The surface this binder covers is a patch where helices, strands and a short loop come together, with charged side chains lying among greasy ones. It belongs to an excisionase family DNA-binding protein from Mycobacteriaceae. Every structure and binding outcome I describe is computed, and none is measured.

Here is the target: MAKKPRTVQPGTYLSIPEVALLIGVTEFSVREMIKDGRLKAYCLGPRIVRLKRDEVESAWQPYGVAR

And here is the starting antibody Fv: VH: EVQLQQSGPELVKPGASVKISCKTSGYTFDLYSMYWVKQSLGKSLEWIGGNLPLIGVTTYKQFFKGKATLTVDKSSSTAYMELRSLTSEDSAVYYCAREGDEDDSGLEFWGQGTSVTVSS VL: DIVMTQSQKFMSTSVGDRVSVTCKSSQNVGDALAWYQQKPGQSPKALIYSASTRYSGVPDHFTGSGSGTDFTLTISNVQSADLAEYFCQQDKGDPGTFGGGTKLEIK

I mark the binder's residues HC for heavy chain and LC for light chain, numbered sequentially along each chain. Residues without a mark are the target's. The starting design, which the model cannot place with confidence, is our first running best.

Here is the call for E to H at position 102 and D to Y at position 103, in HC CDR3: predicted binding is up. A defined pose appears, with HC H102 resting against E27 and hydrogen bonding to it. HC Y103 lies on I16 and P17, hydrogen bonds to R50 and the backbone of R47 and V49, and reaches E27 through its own backbone. I infer that polar rings suit this spot better than a pair of acids beside a glutamate. This variant becomes the running best.

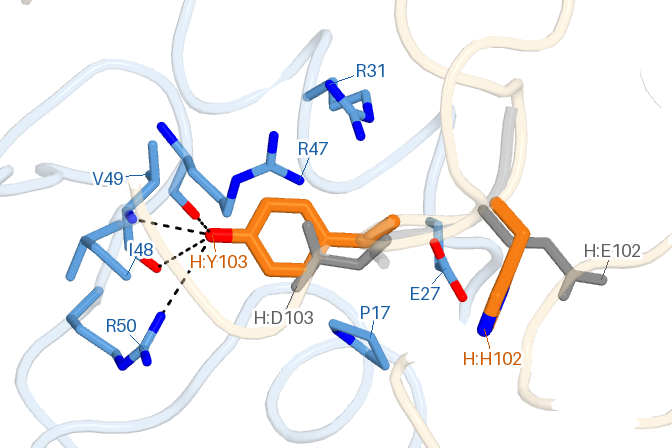
HC E to H at position 102 and D to Y at position 103 near P17, E27, R47, V49 and R50, with old side chains gray, new ones orange and target residues blue. In every panel, a dashed line is a polar contact in that particular model; the text counts only contacts that most of the models share.

With L to I at position 52 in HC CDR2 and D to T at position 91 in LC CDR3, the prediction is essentially no change from the running best. HC 52 moves from P46 to R47, while LC 91 gives up a backbone hydrogen bond to R47. HC Y35 gains contact with R47, but HC S33 loses its bond to the P46 backbone. The trades seem to cancel, and neither mutation stays.

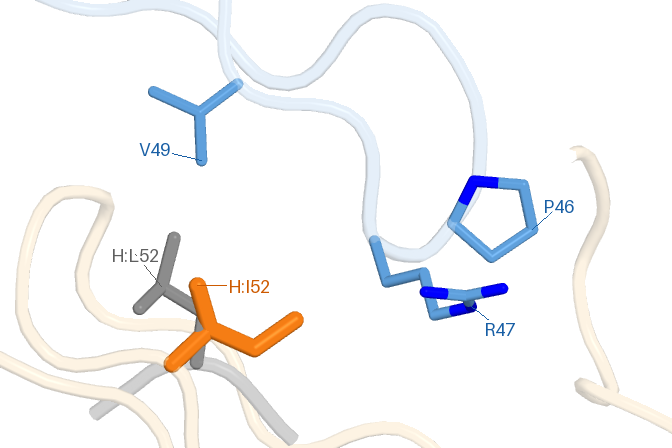
HC L to I at position 52, with P46, R47 and V49.

Set D to S at position 101 and Y to D at position 103, in HC CDR3, against the running best, and the predicted advantage goes to the running best. HC 101 only grazes E27 and R31 either way. HC D103 gains a salt bridge with R31 but loses I16 and the bonds to R47, V49 and R50. A new charge pair apparently cannot replace the tyrosine's reach.

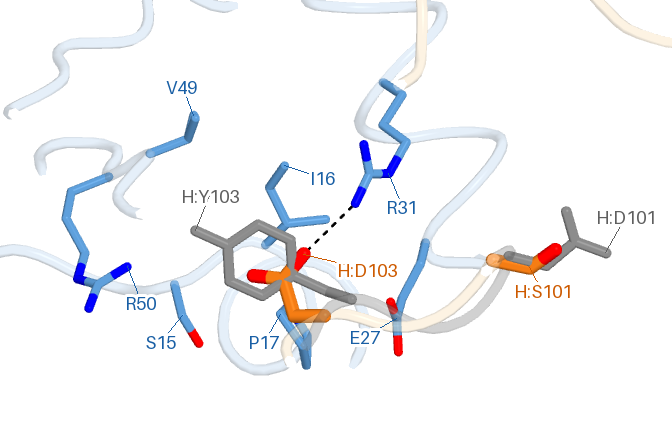
HC D to S at position 101 and Y to D at position 103, with I16, P17, E27, R31 and R50.

My note on H to G at position 102 and Y to V at position 103, in HC CDR3, reads: probably a much worse binder, as modelled. No reliable pose remains. Neither new side chain can hydrogen bond, and both are far smaller than the rings that met E27, I16 and P17, which plausibly explains it.

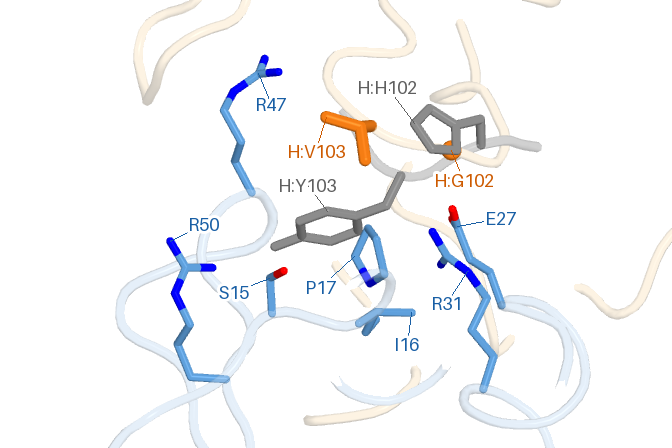
HC H to G at position 102 and Y to V at position 103, laid onto the earlier pose near I16, P17 and E27.

Here's my read on D to T at position 30 in HC CDR1 with Y to D at position 103 in HC CDR3: probably a large loss in predicted affinity. The model cannot settle on a pose. Threonine lacks the charge that paired HC D30 with K35. Since the earlier variant with HC D103 keeps a pose, I suspect that losing this salt bridge compounds the loss of the tyrosine.

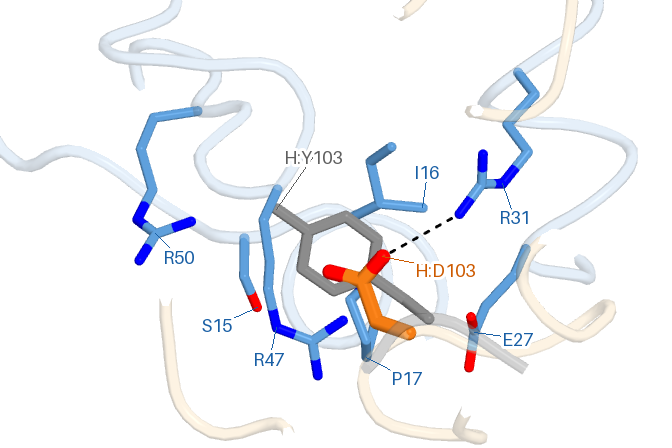
HC Y to D at position 103, with I16, P17, E27, R31 and R50.

The call for D to N at position 30 in HC CDR1 and L to V at position 54 in HC CDR2 is that predicted binding is down. Neutral HC N30 lets go of K35, and the shorter HC V54 leaves I34 and K35 for Y13. HC L31 also comes off F28 and E32, and HC I55 off V49, so the binder seems to slip from its seat.

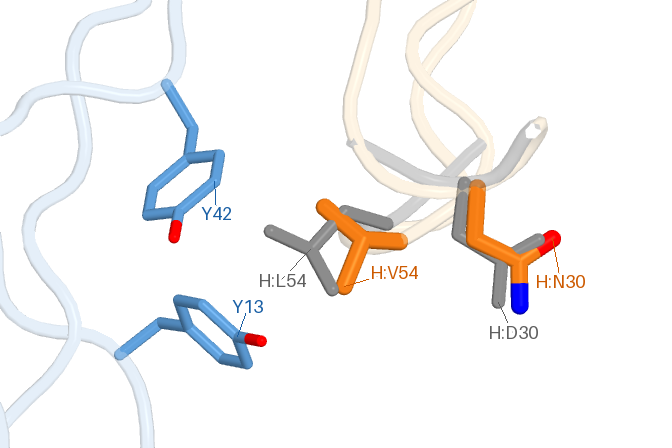
HC D to N at position 30 and L to V at position 54, with the old binder laid onto the new pose near Y13 and Y42.

With N to I at position 51 in HC CDR2 and G to S at position 100 in HC CDR3, we expect about the same binding as the running best. Before and after, HC 51 merely brushes P46 and HC 100 brushes R31. Salt bridges form from HC D104 and LC D91 to R47, perhaps offset by lost packing on I34 and V49 and the lost bond from HC H102 to E27. The running best stands.

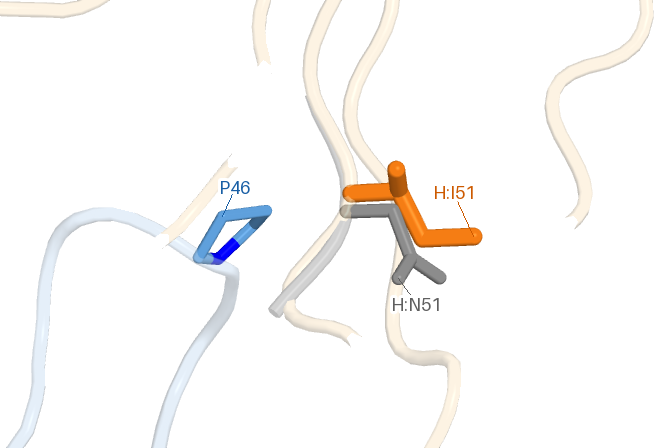
HC N to I at position 51, beside P46.

Put Y to L at position 35 in HC CDR1 and G to N at position 100 in HC CDR3 against the running best, and the model gives the running best the advantage. Both positions stay at the fringe, near R47 and R31 respectively. LC D91 gains a salt bridge to R47, but HC Y103 loses I16 and its bond to the V49 backbone, and HC H102 no longer leans on E27. The cost looks indirect, through a disturbed HC CDR3.

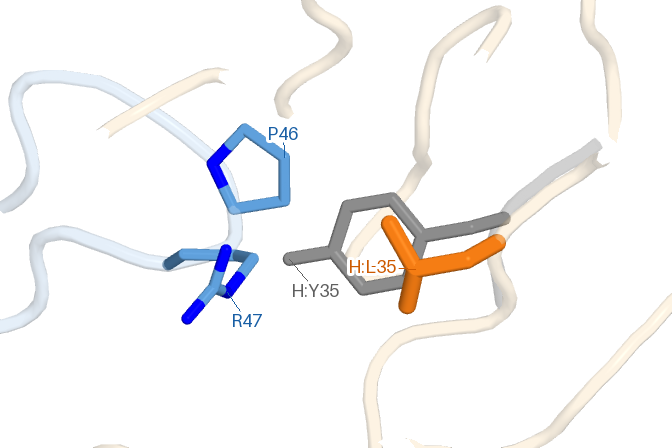
HC Y to L at position 35, with P46 and R47.

For L to I at position 52 and I to V at position 55, in HC CDR2, my note says: probably a better binder, as modelled. HC 52 again swaps P46 for R47. HC V55 keeps the isoleucine's contacts with C43 and V49 and adds A41 and Y42, as though a smaller side chain nestles closer to the strands. HC I52 has appeared in a tie, which hints that the valine matters, though no variant isolates it. Both mutations enter the running best.

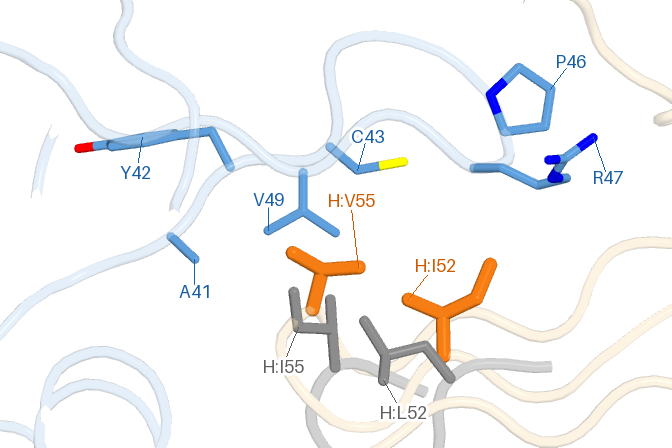
HC L to I at position 52 and I to V at position 55, with A41, Y42, C43, R47 and V49.

My read on D to E at position 30 in HC CDR1 and I to D at position 52 in HC CDR2 is probably a steep loss in predicted affinity. The pose becomes uncertain. Glutamate keeps the charge that meets K35 but changes its reach, and aspartate puts an acid where a greasy side chain lay against R47. Either could be responsible.

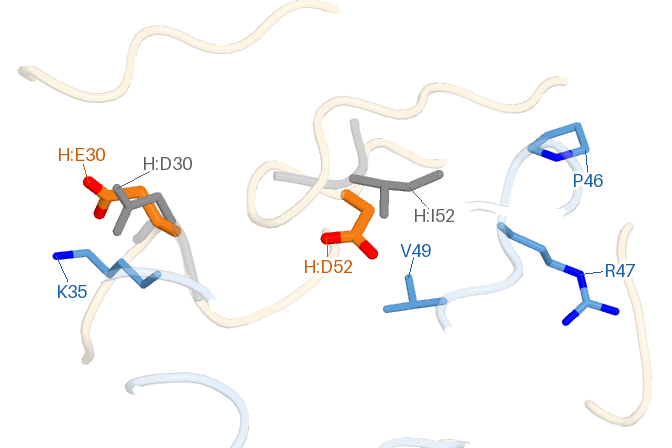
HC D to E at position 30 and I to D at position 52, with K35, P46 and R47.

Here is the call for Y to F at position 35 in HC CDR1 and G to L at position 93 in LC CDR3: predicted binding is sharply down. HC F35 keeps R47 and adds P46, but LC 93 loses its backbone hydrogen bond to R47 and all lasting contact. Glycine may permit a loop shape that leucine resists, although the missing tyrosine hydroxyl could matter too.

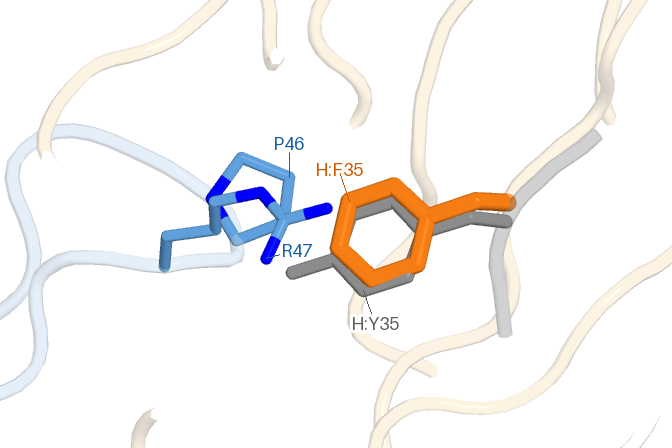
HC Y to F at position 35, with P46 and R47.

With Y to R at position 32 in HC CDR1 and T to I at position 59 in HC CDR2, we get a large predicted regression from the running best. No dependable pose emerges. HC Y32 lay against R31, so an arginine there likely meets repulsion. HC T59 only skimmed P46, but I cannot rule out its part.

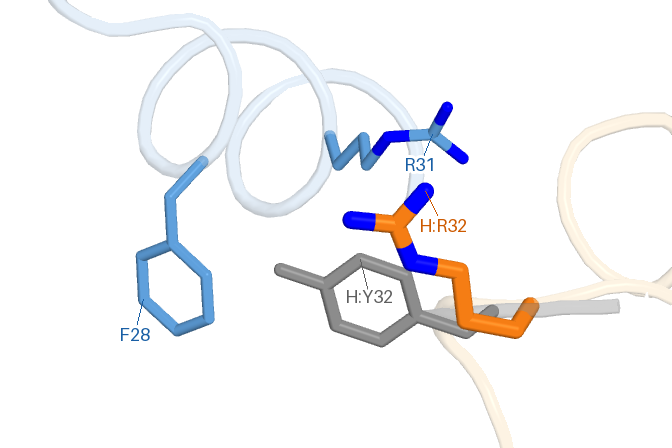
HC Y to R at position 32, with F28 and R31.

Between the running best and D to Y at position 91 plus G to N at position 93, in LC CDR3, the predicted advantage lies with the running best. LC 91 stays at the margin of R47 despite its larger ring. LC N93 loses the backbone bond to R47, as leucine did, again suggesting that this loop prefers glycine.

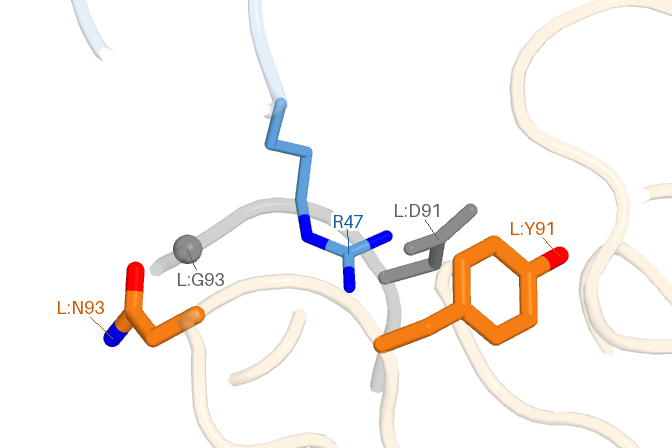
LC D to Y at position 91 and G to N at position 93, beside R47.

I annotate Y to D at position 103 in HC CDR3 and G to S at position 96 in LC CDR3 as probably a worse binder, going by the model. HC 103 keeps only P17, losing I16, V49 and its hydrogen bonds. LC 96 drifts out of faint contact with R47, and HC V57 leaves C43. Once more, aspartate seems too short to do the tyrosine's job.

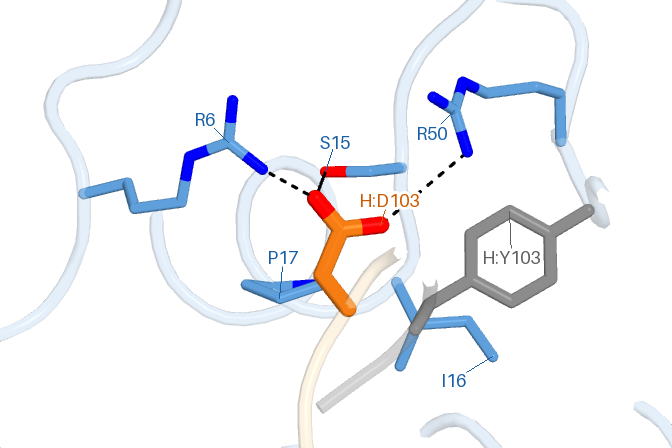
HC Y to D at position 103, with the old binder laid onto the new pose near I16, P17 and R50.

Here's my read on L to F at position 54 and T to E at position 59, in HC CDR2: probably a large loss in computed affinity. HC F54 keeps I34 and trades R31 for I16 and K35, while HC E59 meets P46 and bonds to the R47 backbone. HC V55 loses Y42. These contacts don't explain so large a drop, though crowding by the ring is possible.

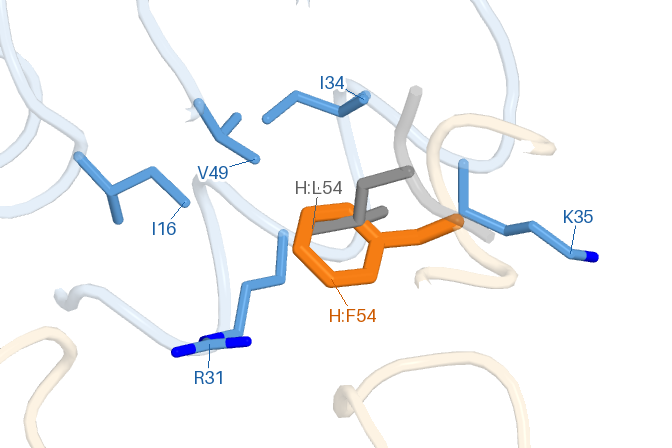
HC L to F at position 54, with I16, R31, I34 and K35.

The call for D to N at position 30 in HC CDR1 and E to V at position 99 in HC CDR3 is that predicted binding is far down. The model can no longer place the binder reliably. These acids formed salt bridges with K35 and R31 respectively, so the helix carrying both presumably loses its charge partners.

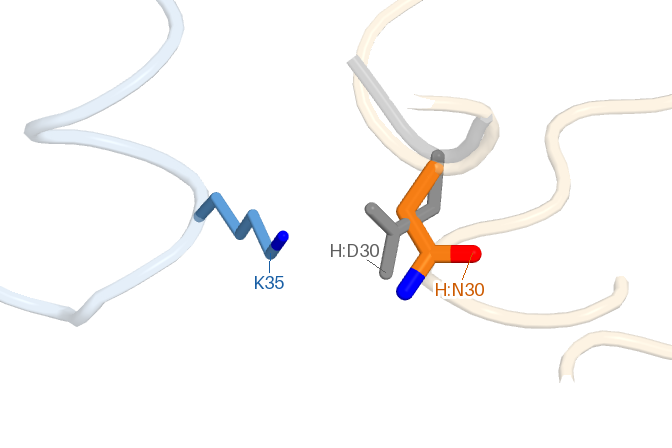
HC D to N at position 30, laid onto the earlier pose beside K35.

With P to A at position 95 and G to K at position 96, in LC CDR3, the prediction is an improvement on the running best. LC 95 makes no lasting contact either way. LC K96 lies along R47, which the glycine hardly reached, despite their like charges. LC D94 gains a backbone hydrogen bond to R47 and HC T59 bonds to the P46 backbone, while HC Y35 leaves R47. Perhaps the loop resettles enough to outweigh the repulsion. Both mutations stay.

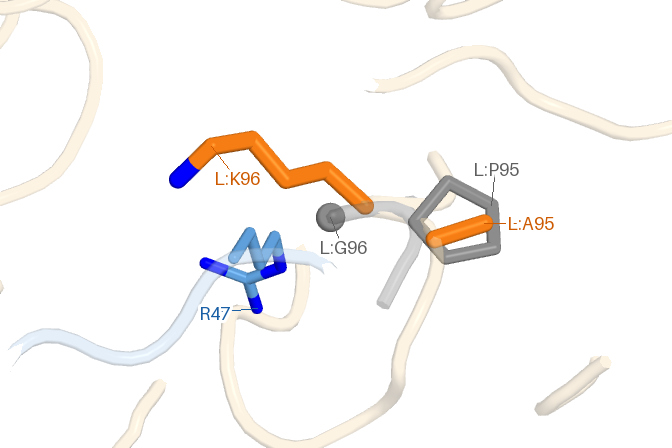
LC P to A at position 95 and G to K at position 96, beside R47.

That variant is the best overall. It carries HC I52, V55, H102 and Y103 with LC A95 and K96, has a confident pose, and is predicted to bind far better than the start.

Its sequence is: VH: EVQLQQSGPELVKPGASVKISCKTSGYTFDLYSMYWVKQSLGKSLEWIGGNIPLVGVTTYKQFFKGKATLTVDKSSSTAYMELRSLTSEDSAVYYCAREGDHYDSGLEFWGQGTSVTVSS VL: DIVMTQSQKFMSTSVGDRVSVTCKSSQNVGDALAWYQQKPGQSPKALIYSASTRYSGVPDHFTGSGSGTDFTLTISNVQSADLAEYFCQQDKGDAKTFGGGTKLEIK

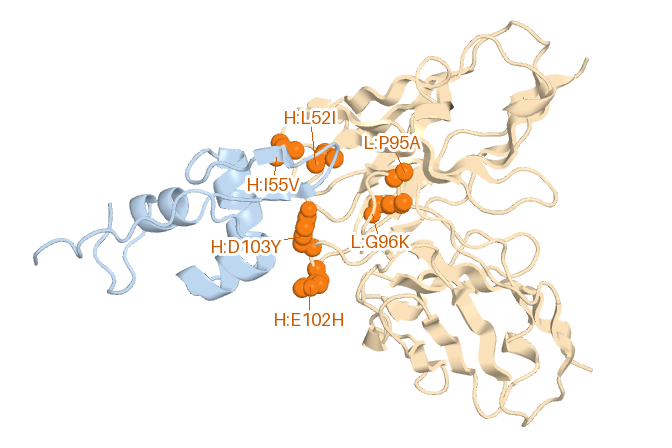
The final complex, with the target pale blue, the binder pale orange and side chains that differ from the start as orange spheres.

So what does this target want? Mutations come in pairs here, so single assignments are inferences. The predictions favor tyrosine at HC 103, spanning I16, P17 and V49, beside a hydrogen-bonding histidine at HC 102 for E27. They favor acids at HC 30 and 99 facing K35 and R31, with HC L31 and Y32 lying on the same helix. In HC CDR2 they favor modest greasy side chains: isoleucine at 52 on R47, leucine at 54 on I34, and valines at 55 and 57 on the strand around C43. Around R47 they favor backbone hydrogen bonds from LC CDR3, with glycine at 93 and the pairing of alanine and lysine at 95 and 96.

They disfavor shrinking HC 103, replacing HC D30 or LC G93, resizing HC 54, and putting an acid at HC 52 or a positive charge at HC 32. And they give little reward for a new salt bridge when it comes at the expense of packing already in place.